The target is an AlpA family transcriptional regulator from Enterobacterales.

Target sequence: MVTSNQPPAQDYPTLEDSIMTKNISLLDNQLVDMRFITKLTGLTDKWFYKLIKDELFPKPIKLGRSSRWKKSEVELWLQQRIADSRGH

Starting binder sequence: SEEILIRFKQRVFATVENVMEKAPSQAMKAQNLYLYFLNSVAAAKSLDEIRRLGDSYLRNMRKYVKVSPELMNDFIRKFEPILEDFLRELDAAQ

Backbone model:
């Protein structure tokens, strides 16, 4: 667990500086499967497996033969893709 | 409804996927513009706004996705009826 050992040099809150962010992360600590990801994004499983192979999507958490992802990591990936299309 | 939006996403991605397959160097850019467009549509509050978002999406595809004019025109030709169907389904669901 990060104990906020890195004092922020800037005023905006970060994941490690906010108790409310930690509480939200705990509530969003659910794992999701490929069906959730494809419904969320409209992309196909084939496309995501290509992204995973190319290290362009978060690595799966392997539960036996099943693959899961942290919902928070999927949502962050999505936000970064949207930000890239806007900022570029 | 949610089912109408999910079906729209899937139909649009089928046309985007064709661009990605034929122009792999542009695939990440096409993916990100698609995701930005869909995120904007999900937050839209009127049919007129969705239509304007569609127009903006096509302009951005033309401007930033470097593919042959033939491939781009094919994408646009397929996208436009998908958007019109979506607008009709949303209007009918009101």
């Amino acid at each position: 667990m990060v104990t906020s050992n890195q004092p922020p040099a800037q005023d905006y809150p970060t994941l490690e500086d906010s108790i409310m962010t930690k509480n939200i992360s705990l509530l969003d600590n659910q794992l999701v499967d490929m069906r959730f990801i494809t419904k969320l994004t409209g992309l196909t499983d084939k496309w995501f497996y290509k992204l995973i192979k190319d290290e362009l999507f978060p690595k799966p958490i392997k539960l036996g033969r099943s693959s899961r992802w942290k919902k928070s990591e999927v949502e962050l990936w999505l936000q970064q893709r949207i930000a890239d299309s806007r900022g570029h | 409804s949610e089912e109408i939006l999910i079906r729209f996403k899937q139909r649009v991605f089928a046309t985007v996927e064709n661009v990605m397959e034929k122009a792999p160097s542009q695939a990440m850019k096409a993916q990100n513009l698609y995701l930005y467009f869909l995120n904007s549509v999900a937050a839209a509050k009127s049919l007129d706004e969705i239509r304007r978002l569609g127009d903006s999406y096509l302009r951005n595809m033309r401007k930033y996705v470097k593919v042959s004019p033939e491939l781009m025109n094919d994408f646009i030709r397929k996208f436009e009826p998908i958007l019109e169907d979506f607008l009709r389904e949303l209007d009918a669901a009101q």

All structures and binding effects described here are computed predictions, not experimental measurements.

## Trial 1: Asn39Met

After Asn39Met, the modelled interface is more stable than in the starting design. On binder helix 2, Asn39 meets only target Ile82, while methionine also reaches Leu78, and its longer, nonpolar side chain probably suits this hydrophobic pair. Elsewhere, binder Ile6 picks up target Lys39, and binder Met28 leaves target Leu51. This variant becomes the reference, the design on which mutations are built and judged.

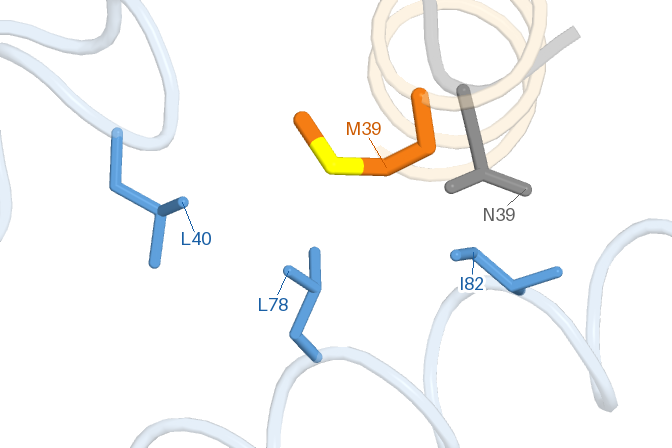
Asn39Met, with the old side chain in gray, the new one in orange, and target Leu40, Leu78 and Ile82 in blue. These views use one predicted model apiece and draw its polar contacts as dashes; a bond that most other predictions lack is treated as absent in the text.

## Trial 2: Phe13Gly

With Phe13Gly, predicted affinity improves greatly. Phe13, on binder helix 1, lies against target Gly42, Leu43, Thr44 and Trp47, whereas glycine only grazes Gly42 and Leu43. However, binder Glu17 now contacts target Leu43 and hydrogen-bonds to Thr44, suggesting that the ring obstructed a better fit to this loop. Binder Asn32, Leu35 and Met39 lose contact with target Ser85, Leu43 and Leu78, respectively. The variant becomes the reference.

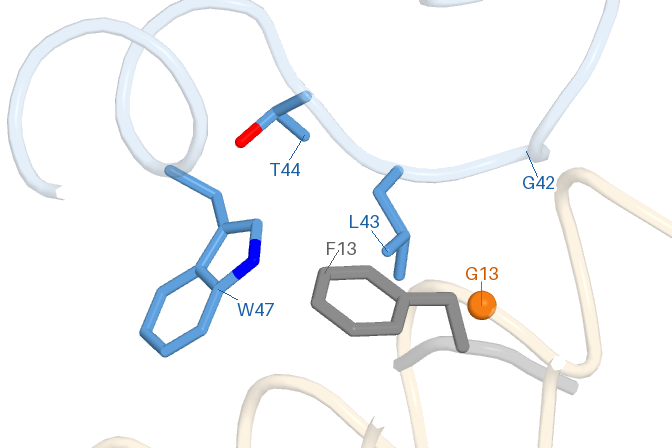
Phe13Gly beside target Gly42, Leu43, Thr44 and Trp47.

## Trial 3: Gln10Thr

Gln10Thr makes little difference to predicted binding. Either side chain at this helix 1 position merely brushes target Gly42. Binder Lys9 settles against target Leu40 and binder Met39 regains target Leu78, without evident benefit. The reference keeps Gln10.

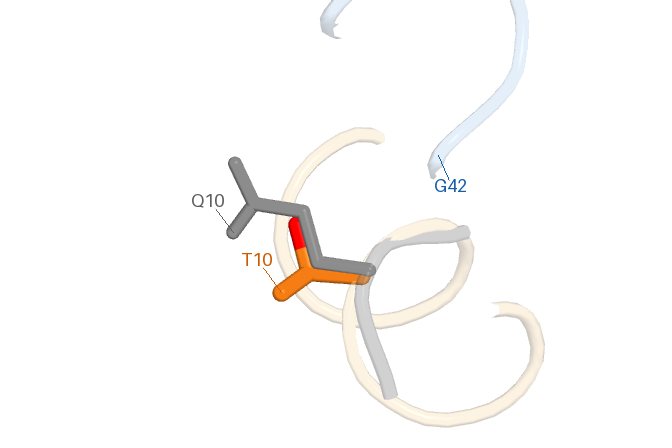
Gln10Thr beside target Gly42.

## Trial 4: Glu17Leu

The Glu17Leu variant is predicted to bind far worse. Leucine retains contact with target Leu43 and Thr44 and adds Trp47, but cannot form glutamate's hydrogen bonds to the Thr44 backbone and side chain. Binder Met28 also loses target Trp47. Nonpolar contact seems a poor substitute for those bonds, and Glu17 stays.

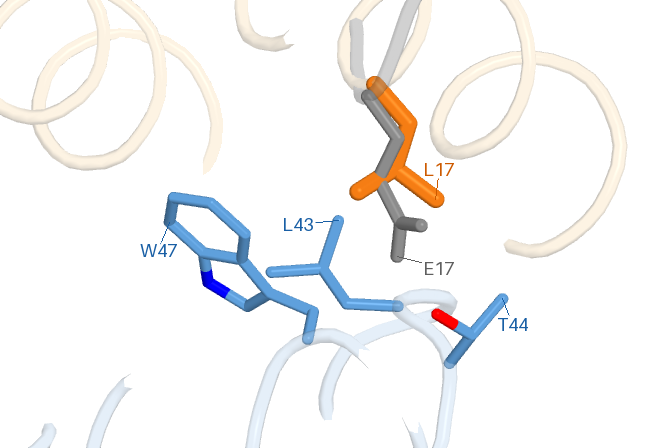
Glu17Leu with target Leu43, Thr44 and Trp47.

## Trial 5: Gln31His

Gln31His brings a large loss in computed affinity. Gln31, on binder helix 2, hydrogen-bonds to target Trp47 and rests against both Trp47 and Trp77. The variant cannot be placed reliably on the target, so its contacts are unknown. A rigid ring may fit poorly where a flexible chain is accommodated. The reference is unchanged.

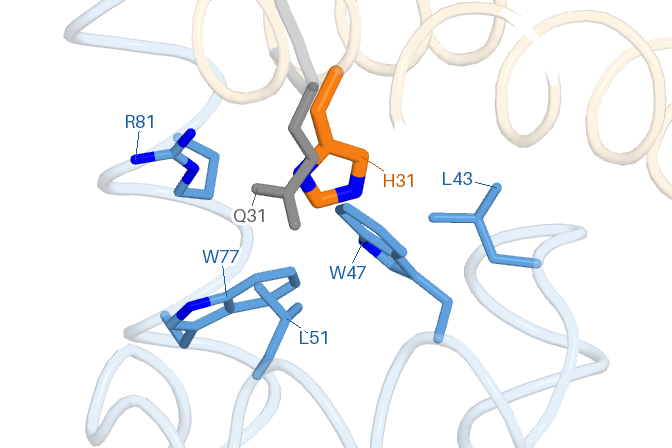
Gln31His among target Leu43, Trp47, Leu51, Trp77 and Arg81.

## Trial 6: Glu17Tyr

After Glu17Tyr, the interface is expected to be much less stable. Tyrosine leans on target Trp47, giving up Leu43 and all interactions with Thr44. The binder shifts position, and its Met39 reaches target Leu78. As with leucine, the missing hydrogen bonds are a likely cause, perhaps compounded by bulk. The reference keeps Glu17.

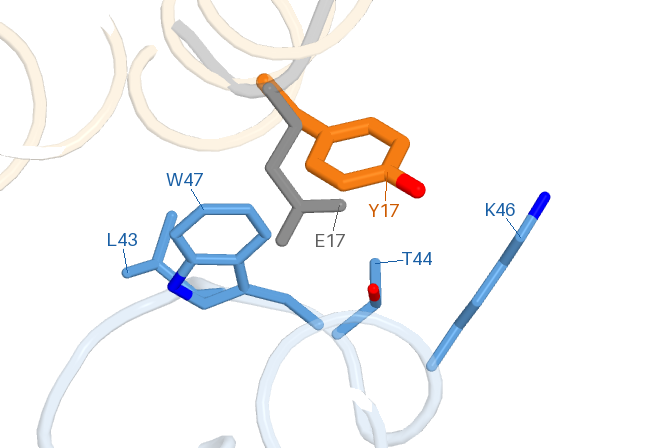
Glu17Tyr with target Leu43, Thr44, Lys46 and Trp47.

## Trial 7: Met20Trp

With Met20Trp, predicted affinity worsens sharply. Met20, on binder helix 1, sits against target Trp47, but the new tryptophan finds no consistent partner. Binder Met28 loses target Trp47 too, while binder Tyr64 gains target His88. The indole may be too large to take methionine's place, and the mutation is dropped.

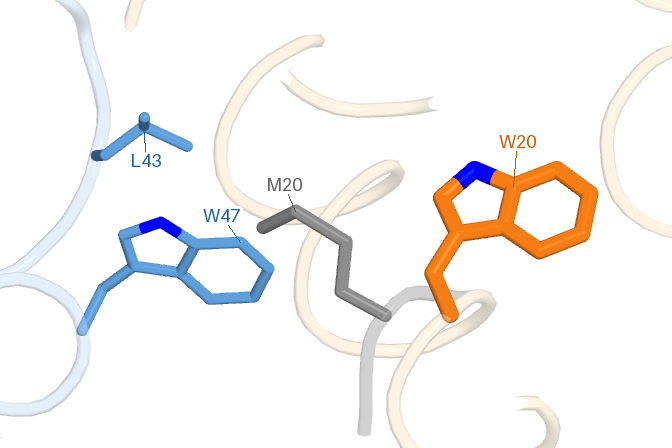
Met20Trp beside target Leu43 and Trp47.

## Trial 8: Leu35His

Leu35His makes predicted binding much weaker. Leu35, on binder helix 2, nestles among target Thr41, Trp77, Leu78 and Arg81. The variant yields no trustworthy arrangement of the complex, but a polar ring is plausibly a poor match for this largely nonpolar pocket. Leu35 stays.

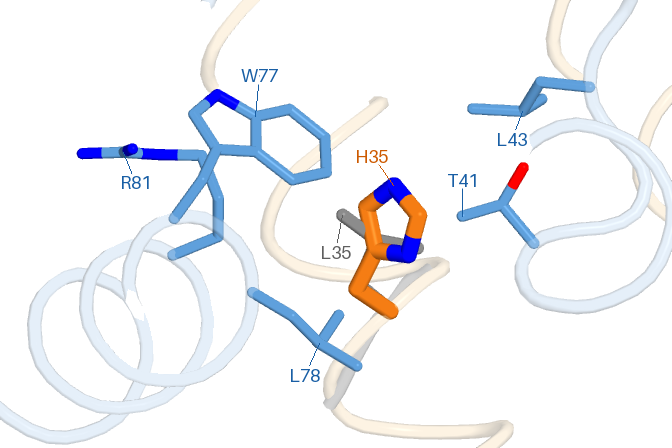
Leu35His laid onto the reference pose, with target Thr41, Leu43, Trp77, Leu78 and Arg81.

## Trial 9: Tyr36Asp

The Tyr36Asp variant is predicted to bind better. Tyr36, on binder helix 2, lies along target Ile82, Ser85 and Arg86. Aspartate stays against Ile82 and Arg86, adding a hydrogen bond to Ser85 and a salt bridge to Arg86, which probably explain the gain. Binder Asn32, Met39 and Tyr64 also pick up target Ser85, Leu78 and His88, respectively. This variant becomes the reference.

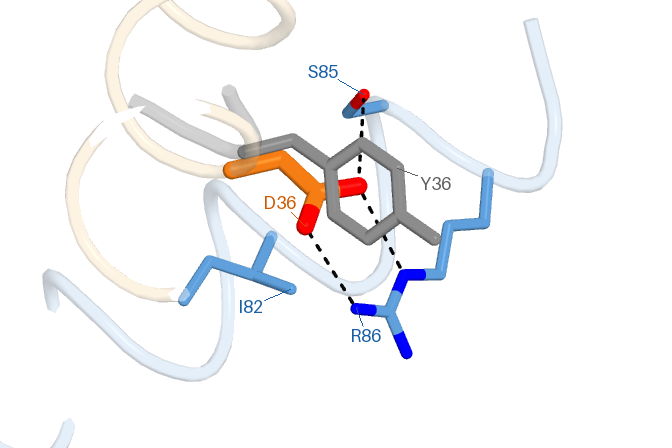
Tyr36Asp with target Ile82, Ser85 and Arg86.

## Trial 10: Gln31Met

Gln31Met brings essentially no change in computed affinity. Methionine gives up target Trp47, hydrogen bond included, but keeps Trp77 and adds Leu43, Leu51 and Arg81. Binder Ala27 replaces Met28 against target Trp47, and binder Asp36 loses its close packing with target Arg86. Broader nonpolar contact appears to offset these losses. The reference retains Gln31.

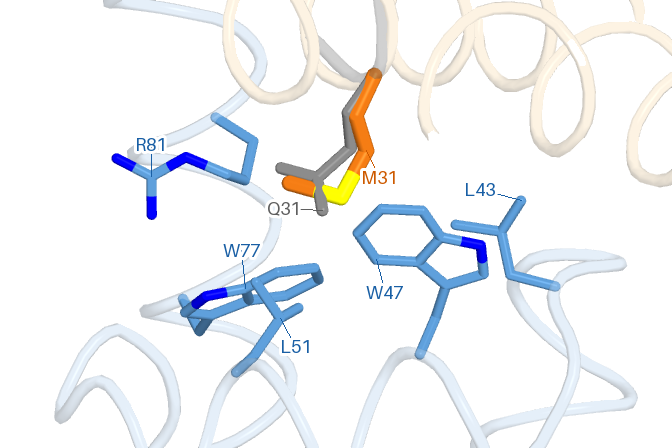
Gln31Met among target Leu43, Trp47, Leu51, Trp77 and Arg81.

## Trial 11: Asp36Leu

After Asp36Leu, the modelled interface is less stable. Leucine touches target Ser85 and Arg86, but without aspartate's hydrogen bond, salt bridge or Ile82 contact. The binder backbone at Asn32 and Leu33 now bonds to target Ser85, while Asn32 loses its packing there and its hydrogen bond to target Arg81. This supports a role for charge pairing, and Asp36 stays.

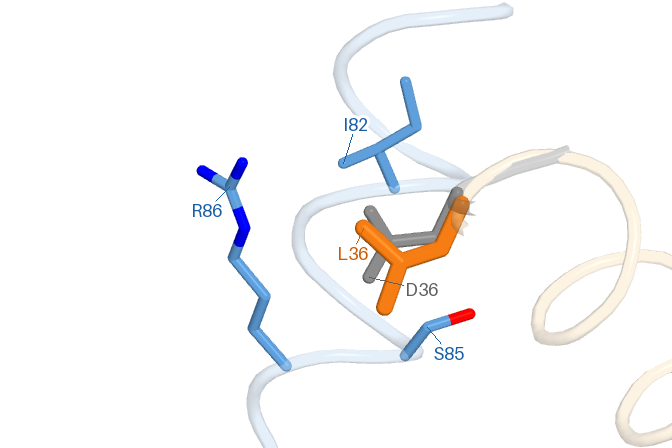
Asp36Leu with target Ile82, Ser85 and Arg86.

## Trial 12: Ile6Val

With Ile6Val, predicted affinity is maintained. Both branched side chains reach target Lys39 from binder helix 1, so isoleucine's extra carbon seems dispensable. The reference is unchanged.

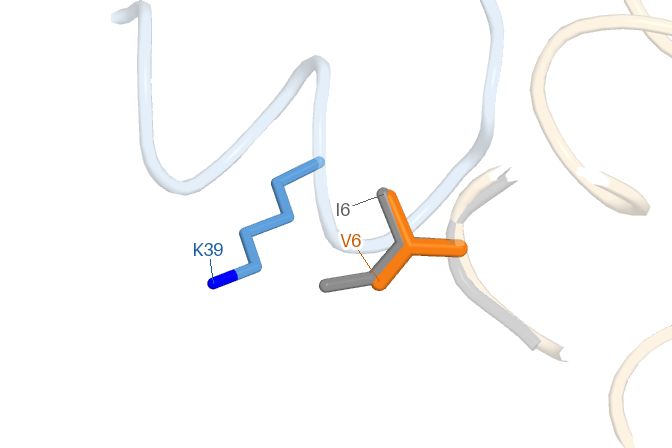
Ile6Val beside target Lys39.

## Trial 13: Met20Arg

Met20Arg makes predicted binding far weaker. Methionine offers target Trp47 a pliable, nonpolar surface, while the arginine variant has no dependable placement from which to read contacts. Taken with Met20Trp, this suggests that the site tolerates neither charge nor extra bulk well. Met20 stays.

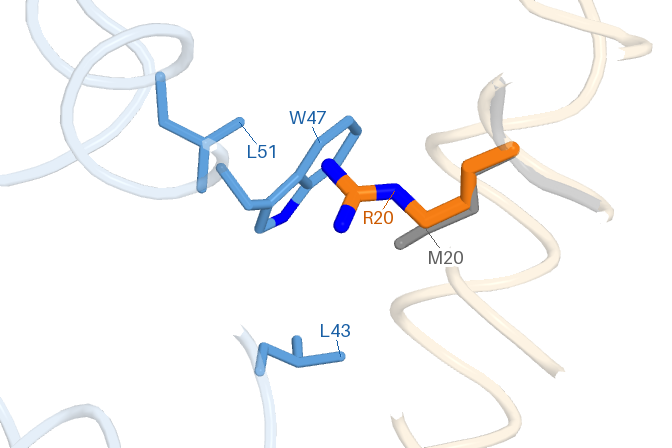
Met20Arg laid onto the reference pose, with target Leu43, Trp47 and Leu51.

## Trial 14: Leu35Ser

The Leu35Ser variant is expected to bind much worse. As with histidine, the complex is too uncertain to assign contacts. Small, polar serine would probably leave leucine's pocket beside target Trp77 and Leu78 unfilled. The reference keeps Leu35.

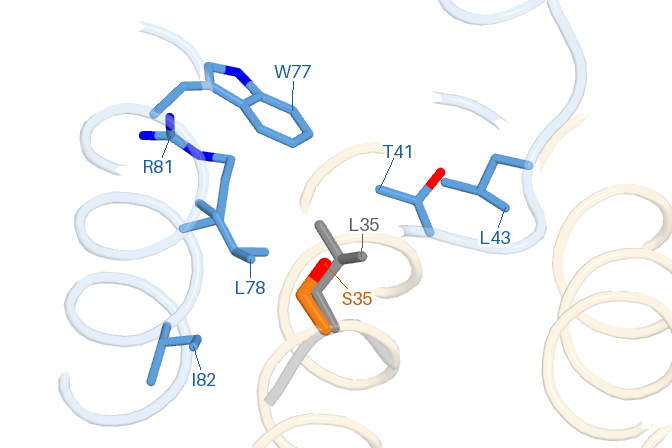
Leu35Ser laid onto the reference pose, with target Thr41, Leu43, Trp77, Leu78, Arg81 and Ile82.

## Trial 15: Leu38Tyr

Leu38Tyr brings a loss in computed affinity. Leu38, on binder helix 2, rests on target Thr41, whereas tyrosine only skims Leu40. Binder Lys9 gains target Thr41 and Gly42, but binder Met28 loses target Trp47. The larger ring may not fit against Thr41, and the mutation is dropped.

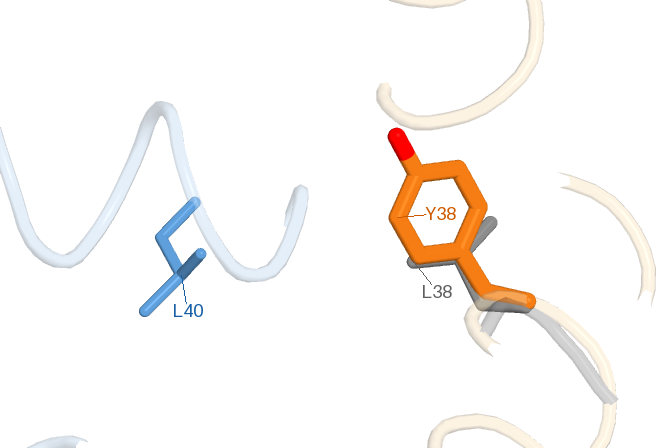
Leu38Tyr beside target Leu40, with the reference binder laid onto the variant's pose.

## Trial 16: Lys9Arg

After Lys9Arg, the modelled interface is about as stable as before. Lys9, on binder helix 1, donates a hydrogen bond to the backbone of target Leu40. Arginine preserves it, lies against Leu40 and also bonds to the target's Lys39 backbone. The contacts do not explain why these additions bring no gain. Lys9 stays.

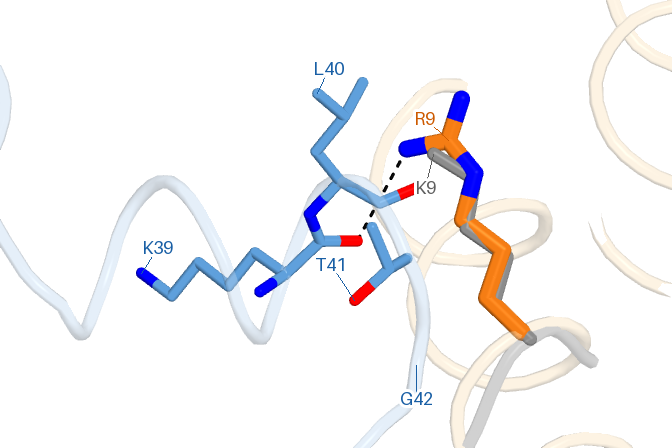
Lys9Arg with target Lys39, Leu40, Thr41 and Gly42.

## Trial 17: Glu17Gln

With Glu17Gln, predicted affinity holds steady. Glutamine loses target Leu43 but still hydrogen-bonds to the backbone and side chain of Thr44. Set beside leucine and tyrosine, this implies that hydrogen bonding matters here more than negative charge. The reference retains Glu17.

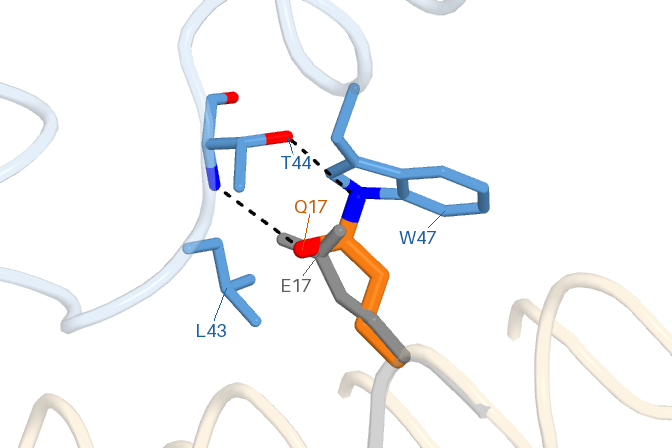
Glu17Gln with target Leu43, Thr44 and Trp47.

## Trial 18: Tyr34Asn

Tyr34Asn makes no appreciable difference to predicted binding. Tyr34, on binder helix 2, hydrogen-bonds to the target's Thr41 backbone and contacts Leu43, while asparagine scarcely reaches either. Binder Met39 gains target Leu40, but binder Asn32 loses its bond to target Arg81 and binder Leu38 leaves target Thr41. Why these losses cost so little is unclear from the contacts. Tyr34 stays.

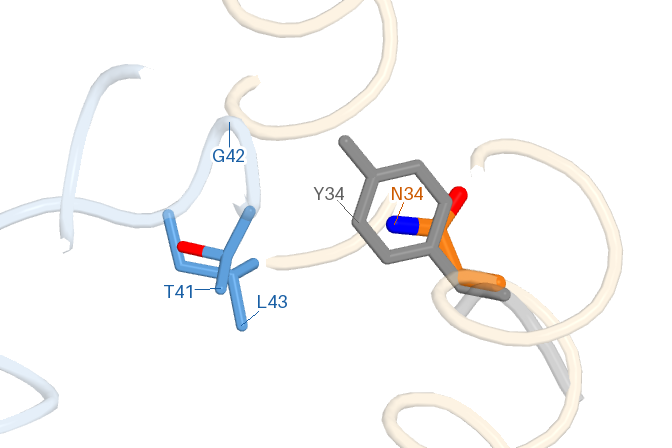
Tyr34Asn with target Thr41, Gly42 and Leu43.

## Trial 19: Gln10Lys

The Gln10Lys variant is predicted to bind about the same. Like glutamine and threonine, lysine makes only glancing contact with target Gly42, and its charge finds no apparent partner. The reference is unchanged.

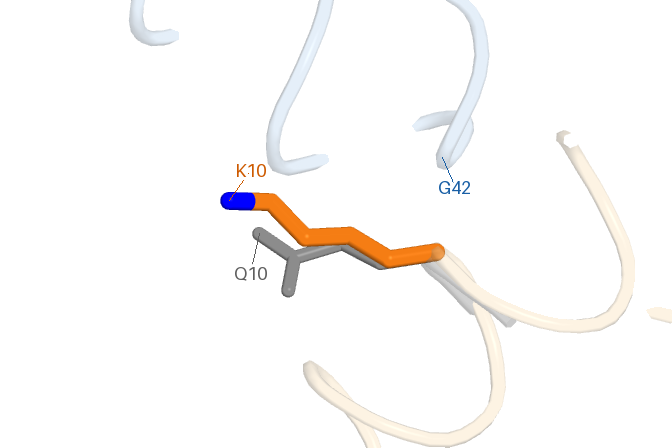
Gln10Lys beside target Gly42.

## The final design and what the target favors

The best design overall is the reference from trial 9, Phe13Gly/Tyr36Asp/Asn39Met. It is predicted to bind far better than the start, and its interface is modelled with confidence.

Final binder sequence: SEEILIRFKQRVGATVENVMEKAPSQAMKAQNLYLDFLMSVAAAKSLDEIRRLGDSYLRNMRKYVKVSPELMNDFIRKFEPILEDFLRELDAAQ

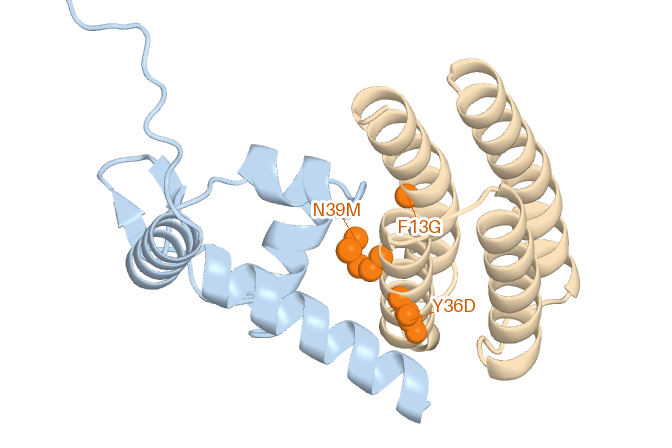
The final complex, with the target in pale blue, the binder in pale orange, and side chains that differ from the start as orange spheres.

The predictions favor a nonpolar center on the binder: Leu35 in the pocket by target Trp77 and Leu78, Met20 against target Trp47, Leu38 on target Thr41, and Met39 across target Leu78 and Ile82. Binder position 31 appears to need a flexible, unbranched side chain, with glutamine and methionine serving about equally.

Around that center, they favor specific polar partners. Glutamate or glutamine at binder position 17 hydrogen-bonds to target Thr44, with glycine at binder position 13 apparently making room. Aspartate at binder position 36 pairs with target Ser85 and Arg86. Binder positions 6, 9, 10 and 34 tolerate the replacements tried, though those at 6 and 9 are conservative.

On the binder, the predictions argue against phenylalanine at 13, leucine or tyrosine at 17, bulk or positive charge at 20, histidine at 31, polar residues at 35, hydrophobic residues at 36, and tyrosine at 38.